# Side-chain swaps in a minibinder against a DUF2591 domain

An exposed β-strand flanked by loops poses a mixed chemical problem. Its backbone offers hydrogen bonds, its tyrosines and aliphatic side chains offer surface to cover, and nearby charges are costly to bury without partners. The DUF2591 domain-containing protein from Bacteroidales presented such a site to a 64-residue minibinder.

Target sequence: MNKEVLSISQMEHLQELGLDTSKASCYIWEAEGKEYLYWGKCEDANGIPTFTLPDILELLPKEICGNEITIYHHRNYWSIYYYGIYSVENKSLIDAAYEMLCCCAENGDIKERK

Starting binder: DIEEKAEEVLKKIIEKKTVNVKLTQEETKAVAELAREFLKETGSRVVYPTNRKTGIVKFSLRED

All structures and outcomes here were computed from models of the interface, and none was measured.

Initially, the binder's second strand paired with the target through backbone hydrogen bonding between its Tyr48 and the target's Ser87, while its second helix lay against the target's Tyr83–Ile85. Each mutant carried several swaps in the binder and was compared with the best design so far, the incumbent.

## R45L, R62A and D64A

With R45L, R62A and D64A, the binder was predicted to bind more loosely. Its Arg45 had formed a salt bridge with the target's Glu89 and rested on Tyr77, its Arg62 had touched Glu89, and its Asp64 had paired with the target's Arg75. Removing these charges plausibly cost electrostatic complementarity, but the mutant could not be placed reliably.

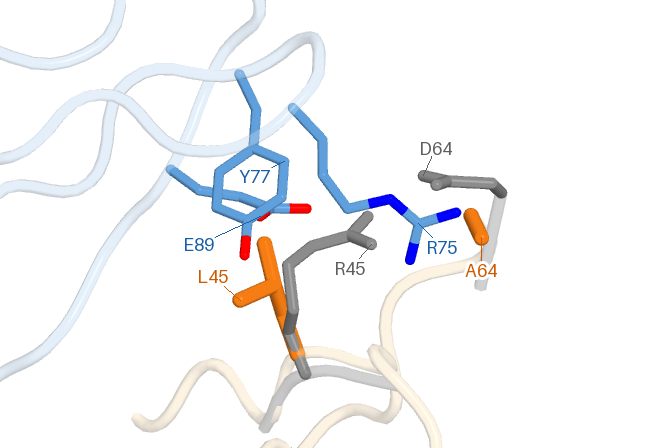
R45L and D64A laid onto the earlier design's pose by target Arg75, Tyr77 and Glu89, with old side chains gray, new ones orange and target residues blue. Only one of the repeated predictions is pictured each time, with dashes for its possible hydrogen bonds; the text goes by what most predictions agree on, which may be fewer bonds.

## E33P and V46I

The E33P and V46I changes hurt predicted binding. The binder's Glu33 had hydrogen-bonded to the target's Tyr83, whereas Val46 had only grazed the target's Ser87. Proline lacks a backbone NH and may have disrupted the second helix, although the mutant's position was too uncertain to tell.

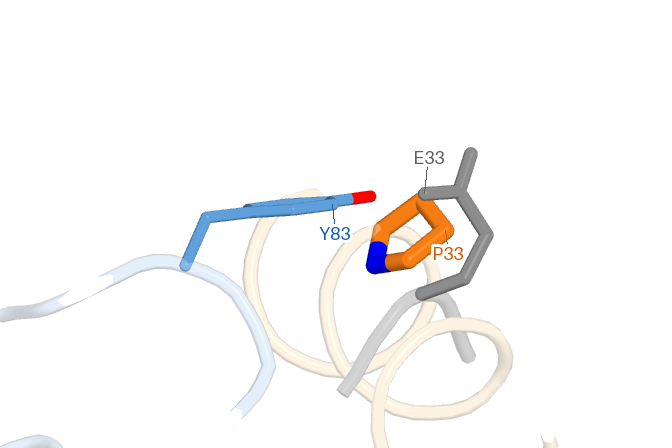
E33P beside target Tyr83.

## K29F, E33F and P49V

The K29F, E33F and P49V mutations greatly boosted predicted affinity, giving a new incumbent with a shifted pose. Phe29 lay against the target's Tyr81 and Tyr83, where lysine had met Tyr83 and Gly84. Phe33 lost glutamate's hydrogen bond and found no stable partner. In the binder's second strand, Val49 packed against the target's Tyr86 and Cys103, where proline had made only glancing contacts. Valine also suits a β-strand better, but the swaps could not be credited separately.

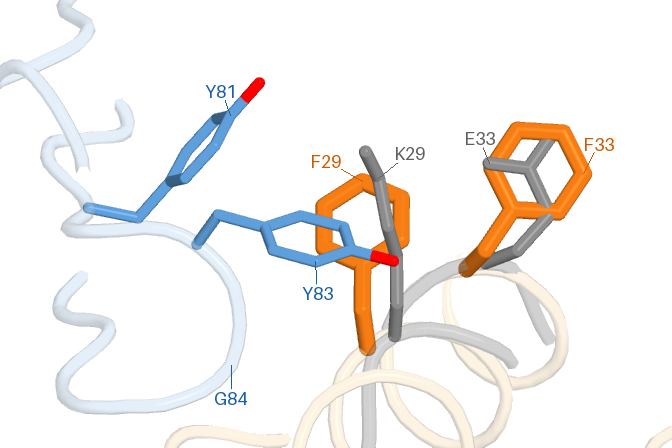
K29F and E33F near target Tyr81, Tyr83 and Gly84, with the old binder laid onto the new pose.

## I14V, V49Q and R62K

Introducing I14V, V49Q and R62K raised predicted affinity, and this mutant became the incumbent. Position 14, in the binder's first helix, stayed clear of the target, and Gln49 kept valine's contacts with the target's Tyr86 and Cys103. Lys62 gave up arginine's salt bridge to the target's Glu99 and merely brushed Glu89. These contacts did not explain the gain.

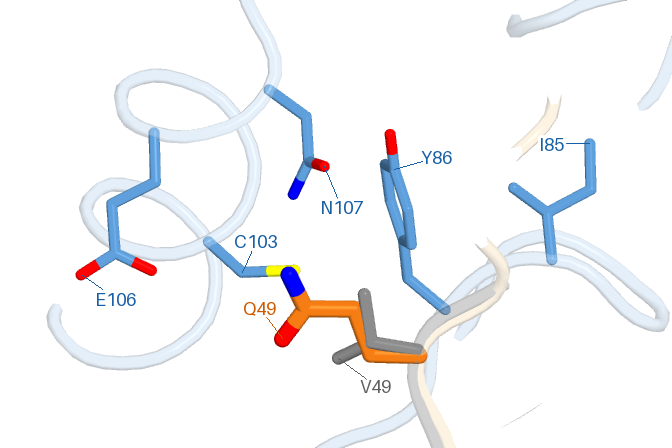
V49Q among target Ile85, Tyr86, Cys103, Glu106 and Asn107.

## K40D, Y48L and R52A

According to the model, K40D, Y48L and R52A probably lowered affinity sharply, and no dependable pose emerged. The binder's Tyr48 had spanned the target's Gly84–Ser87 and hydrogen-bonded to the Gly84 backbone, while its Arg52 had formed a salt bridge with the target's Asp109. Leucine and alanine could reproduce neither polar interaction. Asp40 also replaced a lysine that had rested on the target's Arg75.

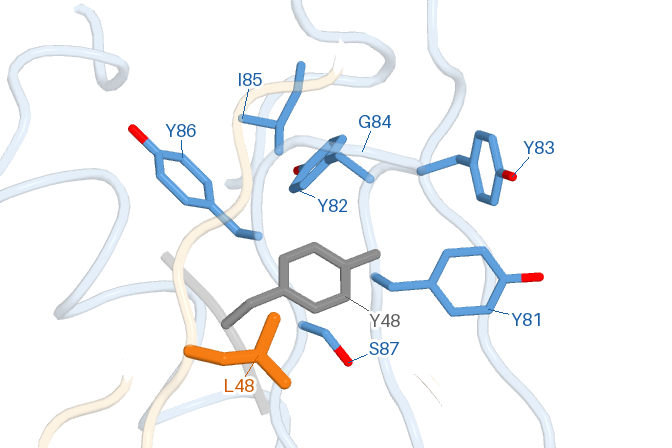
Y48L alongside target Tyr81 through Ser87.

## F29K and F33D

With F29K and F33D, predicted affinity improved over the incumbent, and both swaps were carried forward. Lys29 left the target's Tyr81 but stayed on Tyr83 and hydrogen-bonded to Asn67. Asp33 packed against and hydrogen-bonded to the target's Tyr83, where phenylalanine had been idle. The binder's Gln25 lost its hydrogen bonds, while its Arg52 regained the target's Tyr86 and Asn107. Because the phenylalanines proved dispensable, replacing Pro49 seemed the likeliest source of the earlier large gain.

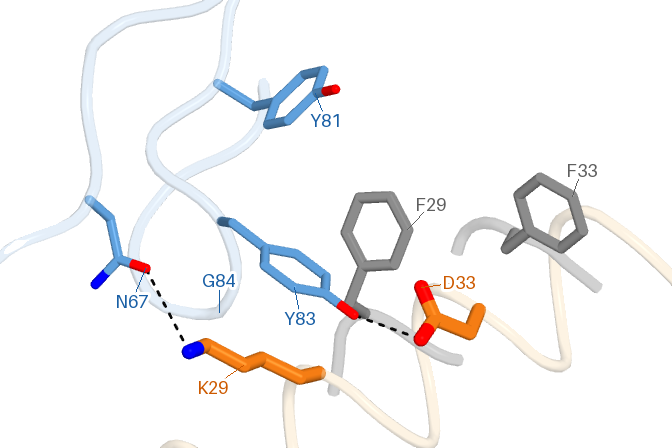
F29K and F33D near target Asn67, Tyr81, Tyr83 and Gly84.

## Q25H, D33G and K62E

The mutant carrying Q25H, D33G and K62E was predicted to bind far more loosely. His25 kept glutamine's packing on the target's Gly84 and Ile85 and hydrogen-bonded to Asn67, but the binder's Lys29 lost its own bond to that residue. Gly33 surrendered the hydrogen bond to the target's Tyr83 and may have loosened the helix. Glu62 lost contact with the target's Glu89, as like charges might.

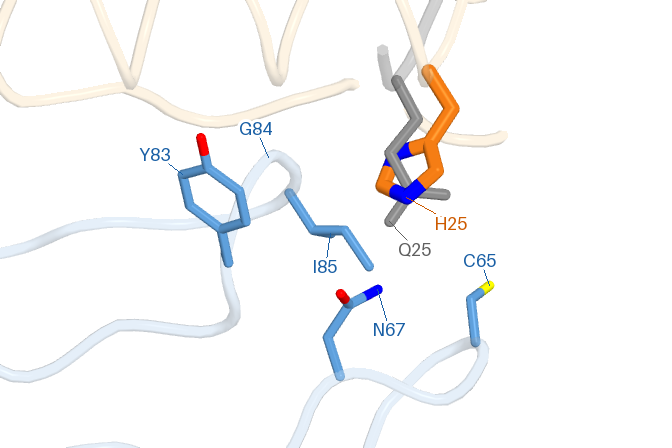
Q25H near target Cys65, Asn67 and Tyr83–Ile85.

## Q25D, R36G and R45L

The Q25D, R36G and R45L changes badly hurt predicted binding. The shorter, charged Asp25 no longer lay on the target's Gly84 and Ile85. Leu45 still touched the target's Tyr77 and Glu89 but could not form the salt bridge. Gly36 removed only a faint contact with the target's Tyr72, though glycine also tends to destabilize helices.

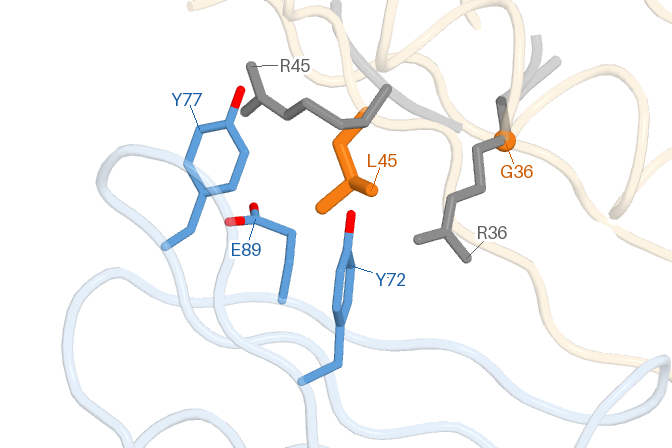
R45L and R36G with target Tyr72, Tyr77 and Glu89.

## D1N and K40A

The D1N and K40A mutations left predicted affinity about the same, so the incumbent stayed. Neither original residue had a persistent target contact in this design. Ala40 gained a backbone hydrogen bond to the target's Arg75, without evident benefit.

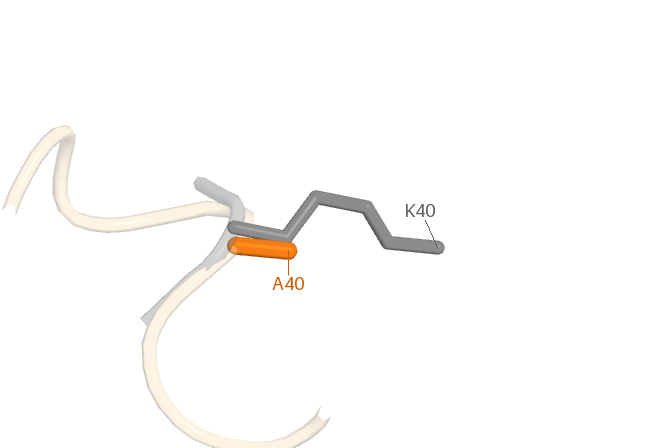
K40A, with no target residue close enough to be drawn.

## G43L, R45K and Y48W

Introducing G43L, R45K and Y48W greatly lowered predicted affinity. Trp48 preserved backbone pairing with the target's Ser87 and reached Tyr83, but lost tyrosine's hydrogen bond to Gly84. Lys45 remained on the target's Tyr77 without bridging to Glu89, while Leu43 settled against Arg75. The added nonpolar contact apparently did not compensate for the lost polar bonds.

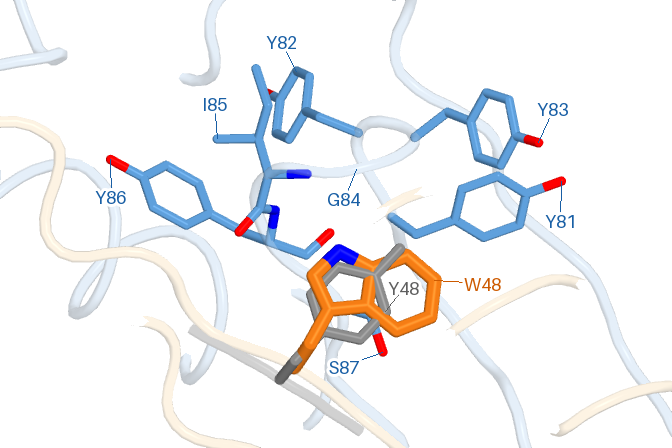
Y48W alongside target Tyr81 through Ser87.

## D33F and Q49I

In the model, D33F and Q49I probably did not alter affinity, and neither was kept. Ile49 covered the target's Tyr86 and Cys103 as glutamine and valine had, suggesting that packing mattered more than polarity there. Phe33 scarcely reached the target's Tyr83, so aspartate's hydrogen bond appeared dispensable, at least in this combination.

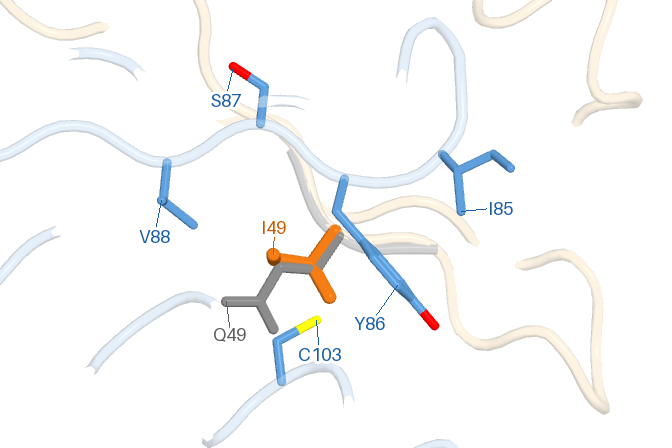
Q49I among target Ile85–Val88 and Cys103.

## Q25N, D33E and R45K

With Q25N, D33E and R45K, predicted affinity fell far below the incumbent's. Glu33 preserved aspartate's contacts with the target's Tyr83. Asn25, one methylene shorter than glutamine, kept the target's Ile85 but lost Gly84. Lys45 touched the target's Tyr77 and Glu89 yet again formed no salt bridge, suggesting that arginine's reach and guanidinium geometry mattered beyond its charge.

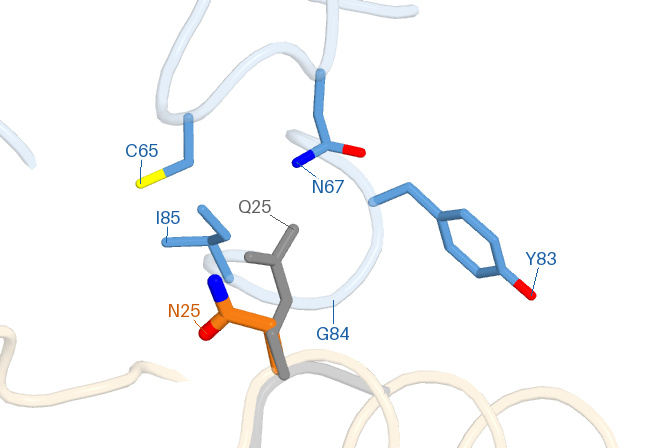
Q25N near target Cys65, Asn67 and Tyr83–Ile85.

## K29L and G43D

With K29L and G43D, the binder was expected to hold the target far more loosely. Leu29 packed on the target's Tyr83 and Gly84 but could not hydrogen-bond to Asn67, and the binder's Gln25 slipped off Gly84 and Ile85. Asp43 gained a salt bridge to the target's Arg75, although replacing glycine may have strained this binder loop.

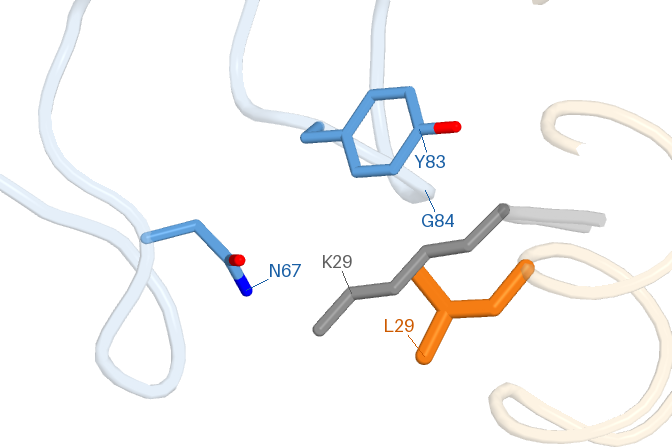
K29L near target Asn67, Tyr83 and Gly84.

## R36Q and N51Q

The R36Q and N51Q changes were neutral for predicted binding and were not adopted. Gln36 lost arginine's marginal contact with the target's Tyr72, and Gln51 skimmed the target's Asn107 as asparagine had. Both positions appeared peripheral.

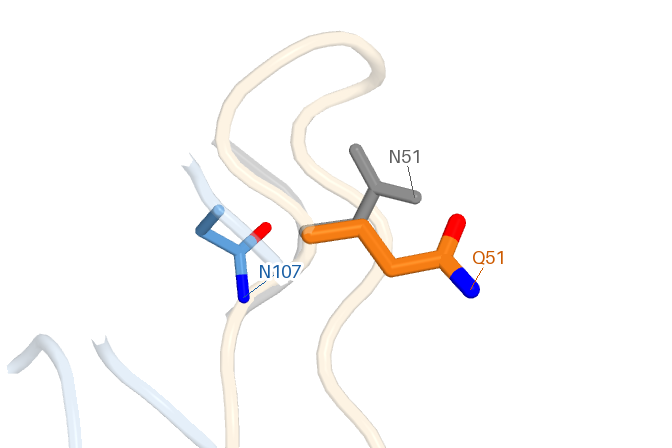
N51Q beside target Asn107.

## R52S and D64E

The R52S and D64E mutations severely compromised predicted affinity. In the loop after the binder's second strand, Arg52 had packed on the target's Tyr86, bridged to Asp109 and made a backbone hydrogen bond with Asn107. Serine retained only a faint touch on Asn107. Position 64 merely exchanged one marginal contact for another, making the arginine's loss the likelier cause.

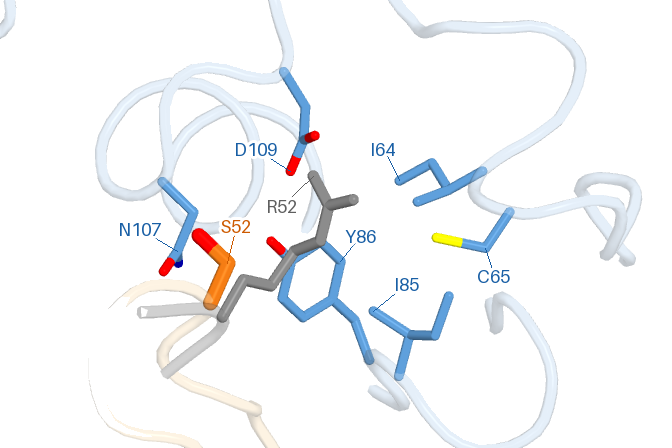
R52S with target Ile64, Cys65, Ile85, Tyr86, Asn107 and Asp109.

## Q25H and R45Q

Introducing Q25H and R45Q lowered predicted affinity. His25 lay on the target's Cys65 and Ile85 rather than Gly84 and Ile85. Gln45 hydrogen-bonded to the target's Ser79 and still touched Glu89, but lost both the salt bridge and the Tyr77 packing. A neutral hydrogen bond may have been an incomplete substitute.

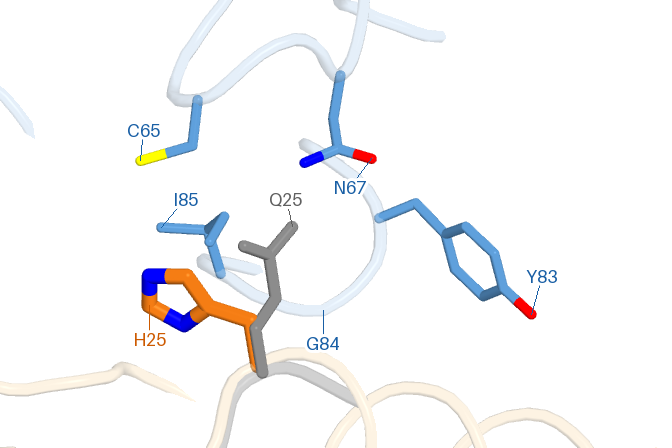
Q25H with target Cys65, Asn67, Tyr83, Gly84 and Ile85.

## G43D and R52F

By the model's estimate, G43D and R52F probably lowered affinity substantially. Phe52 lay against the target's Ile64, Cys65 and Ile85, abandoning arginine's partners Tyr86, Asn107 and Asp109. Asp43 again bridged to the target's Arg75. Neither new interaction appeared to make up for the arginine, though both mutants carrying Asp43 fared poorly, so it may have shared the blame.

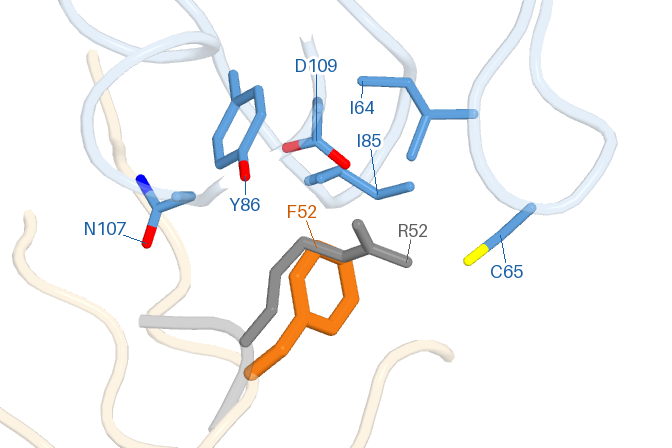
R52F with target Ile64, Cys65, Ile85, Tyr86, Asn107 and Asp109.

## Q25T, K29V and D64E

With Q25T, K29V and D64E, predicted affinity was greatly diminished. Thr25 kept the target's Gly84 but lost Ile85, and Val29 kept Tyr83 but lost the hydrogen bond to Asn67. Both swaps put short, β-branched residues into a helix, which may have unsettled it. Glu64 stayed marginal, and the binder's Arg52 lost the target's Tyr86 and Asn107.

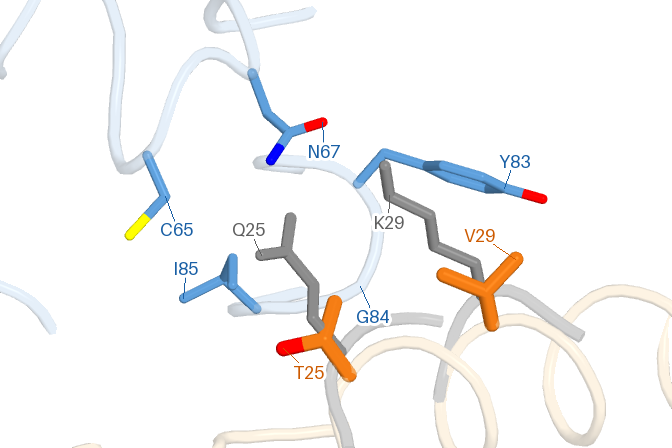
Q25T and K29V near target Cys65, Asn67 and Tyr83–Ile85.

## The final design

The best design was the incumbent established by F29K and F33D. It differed from the start by I14V, E33D, P49Q and R62K, and was predicted to bind far better, with a confidently modelled interface.

Final binder: DIEEKAEEVLKKIVEKKTVNVKLTQEETKAVADLAREFLKETGSRVVYQTNRKTGIVKFSLKED

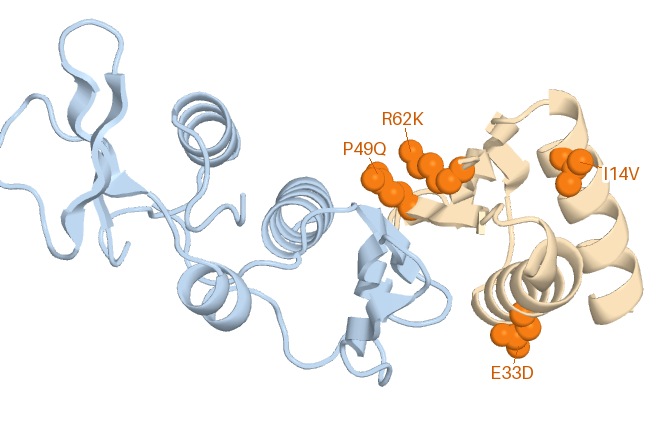
The final complex, with the target pale blue, the binder pale orange and side chains that differ from the start as orange spheres.

## What the predictions favored

The predictions favored a binder strand paired with the target's backbone through Tyr48 and Thr50. Position 48 suited tyrosine, which both covered the target's Gly84–Ser87 and hydrogen-bonded to Gly84. Position 49 accepted valine, glutamine or isoleucine against the target's Tyr86 and Cys103, apparently in preference to proline. Arginines at binder positions 45 and 52 held the ends of this strand to the target's Glu89 and Asp109.

On the binder's helix, the models favored Gln25 over the target's Gly84 and Ile85, and Lys29 between Asn67 and Tyr83. Aspartate at 33 engaged the target's Tyr83, although phenylalanine was tolerated there. Binder positions 1, 36, 40 and 51 accepted the mild swaps tried.

Because swaps were always combined, these preferences remained inferences. The predictions argued against replacing Gln25, Tyr48 or either anchoring arginine, even conservatively, against leucine or valine at 29, against glycine or proline within the helix, and against replacing Gly43 to reach the target's Arg75.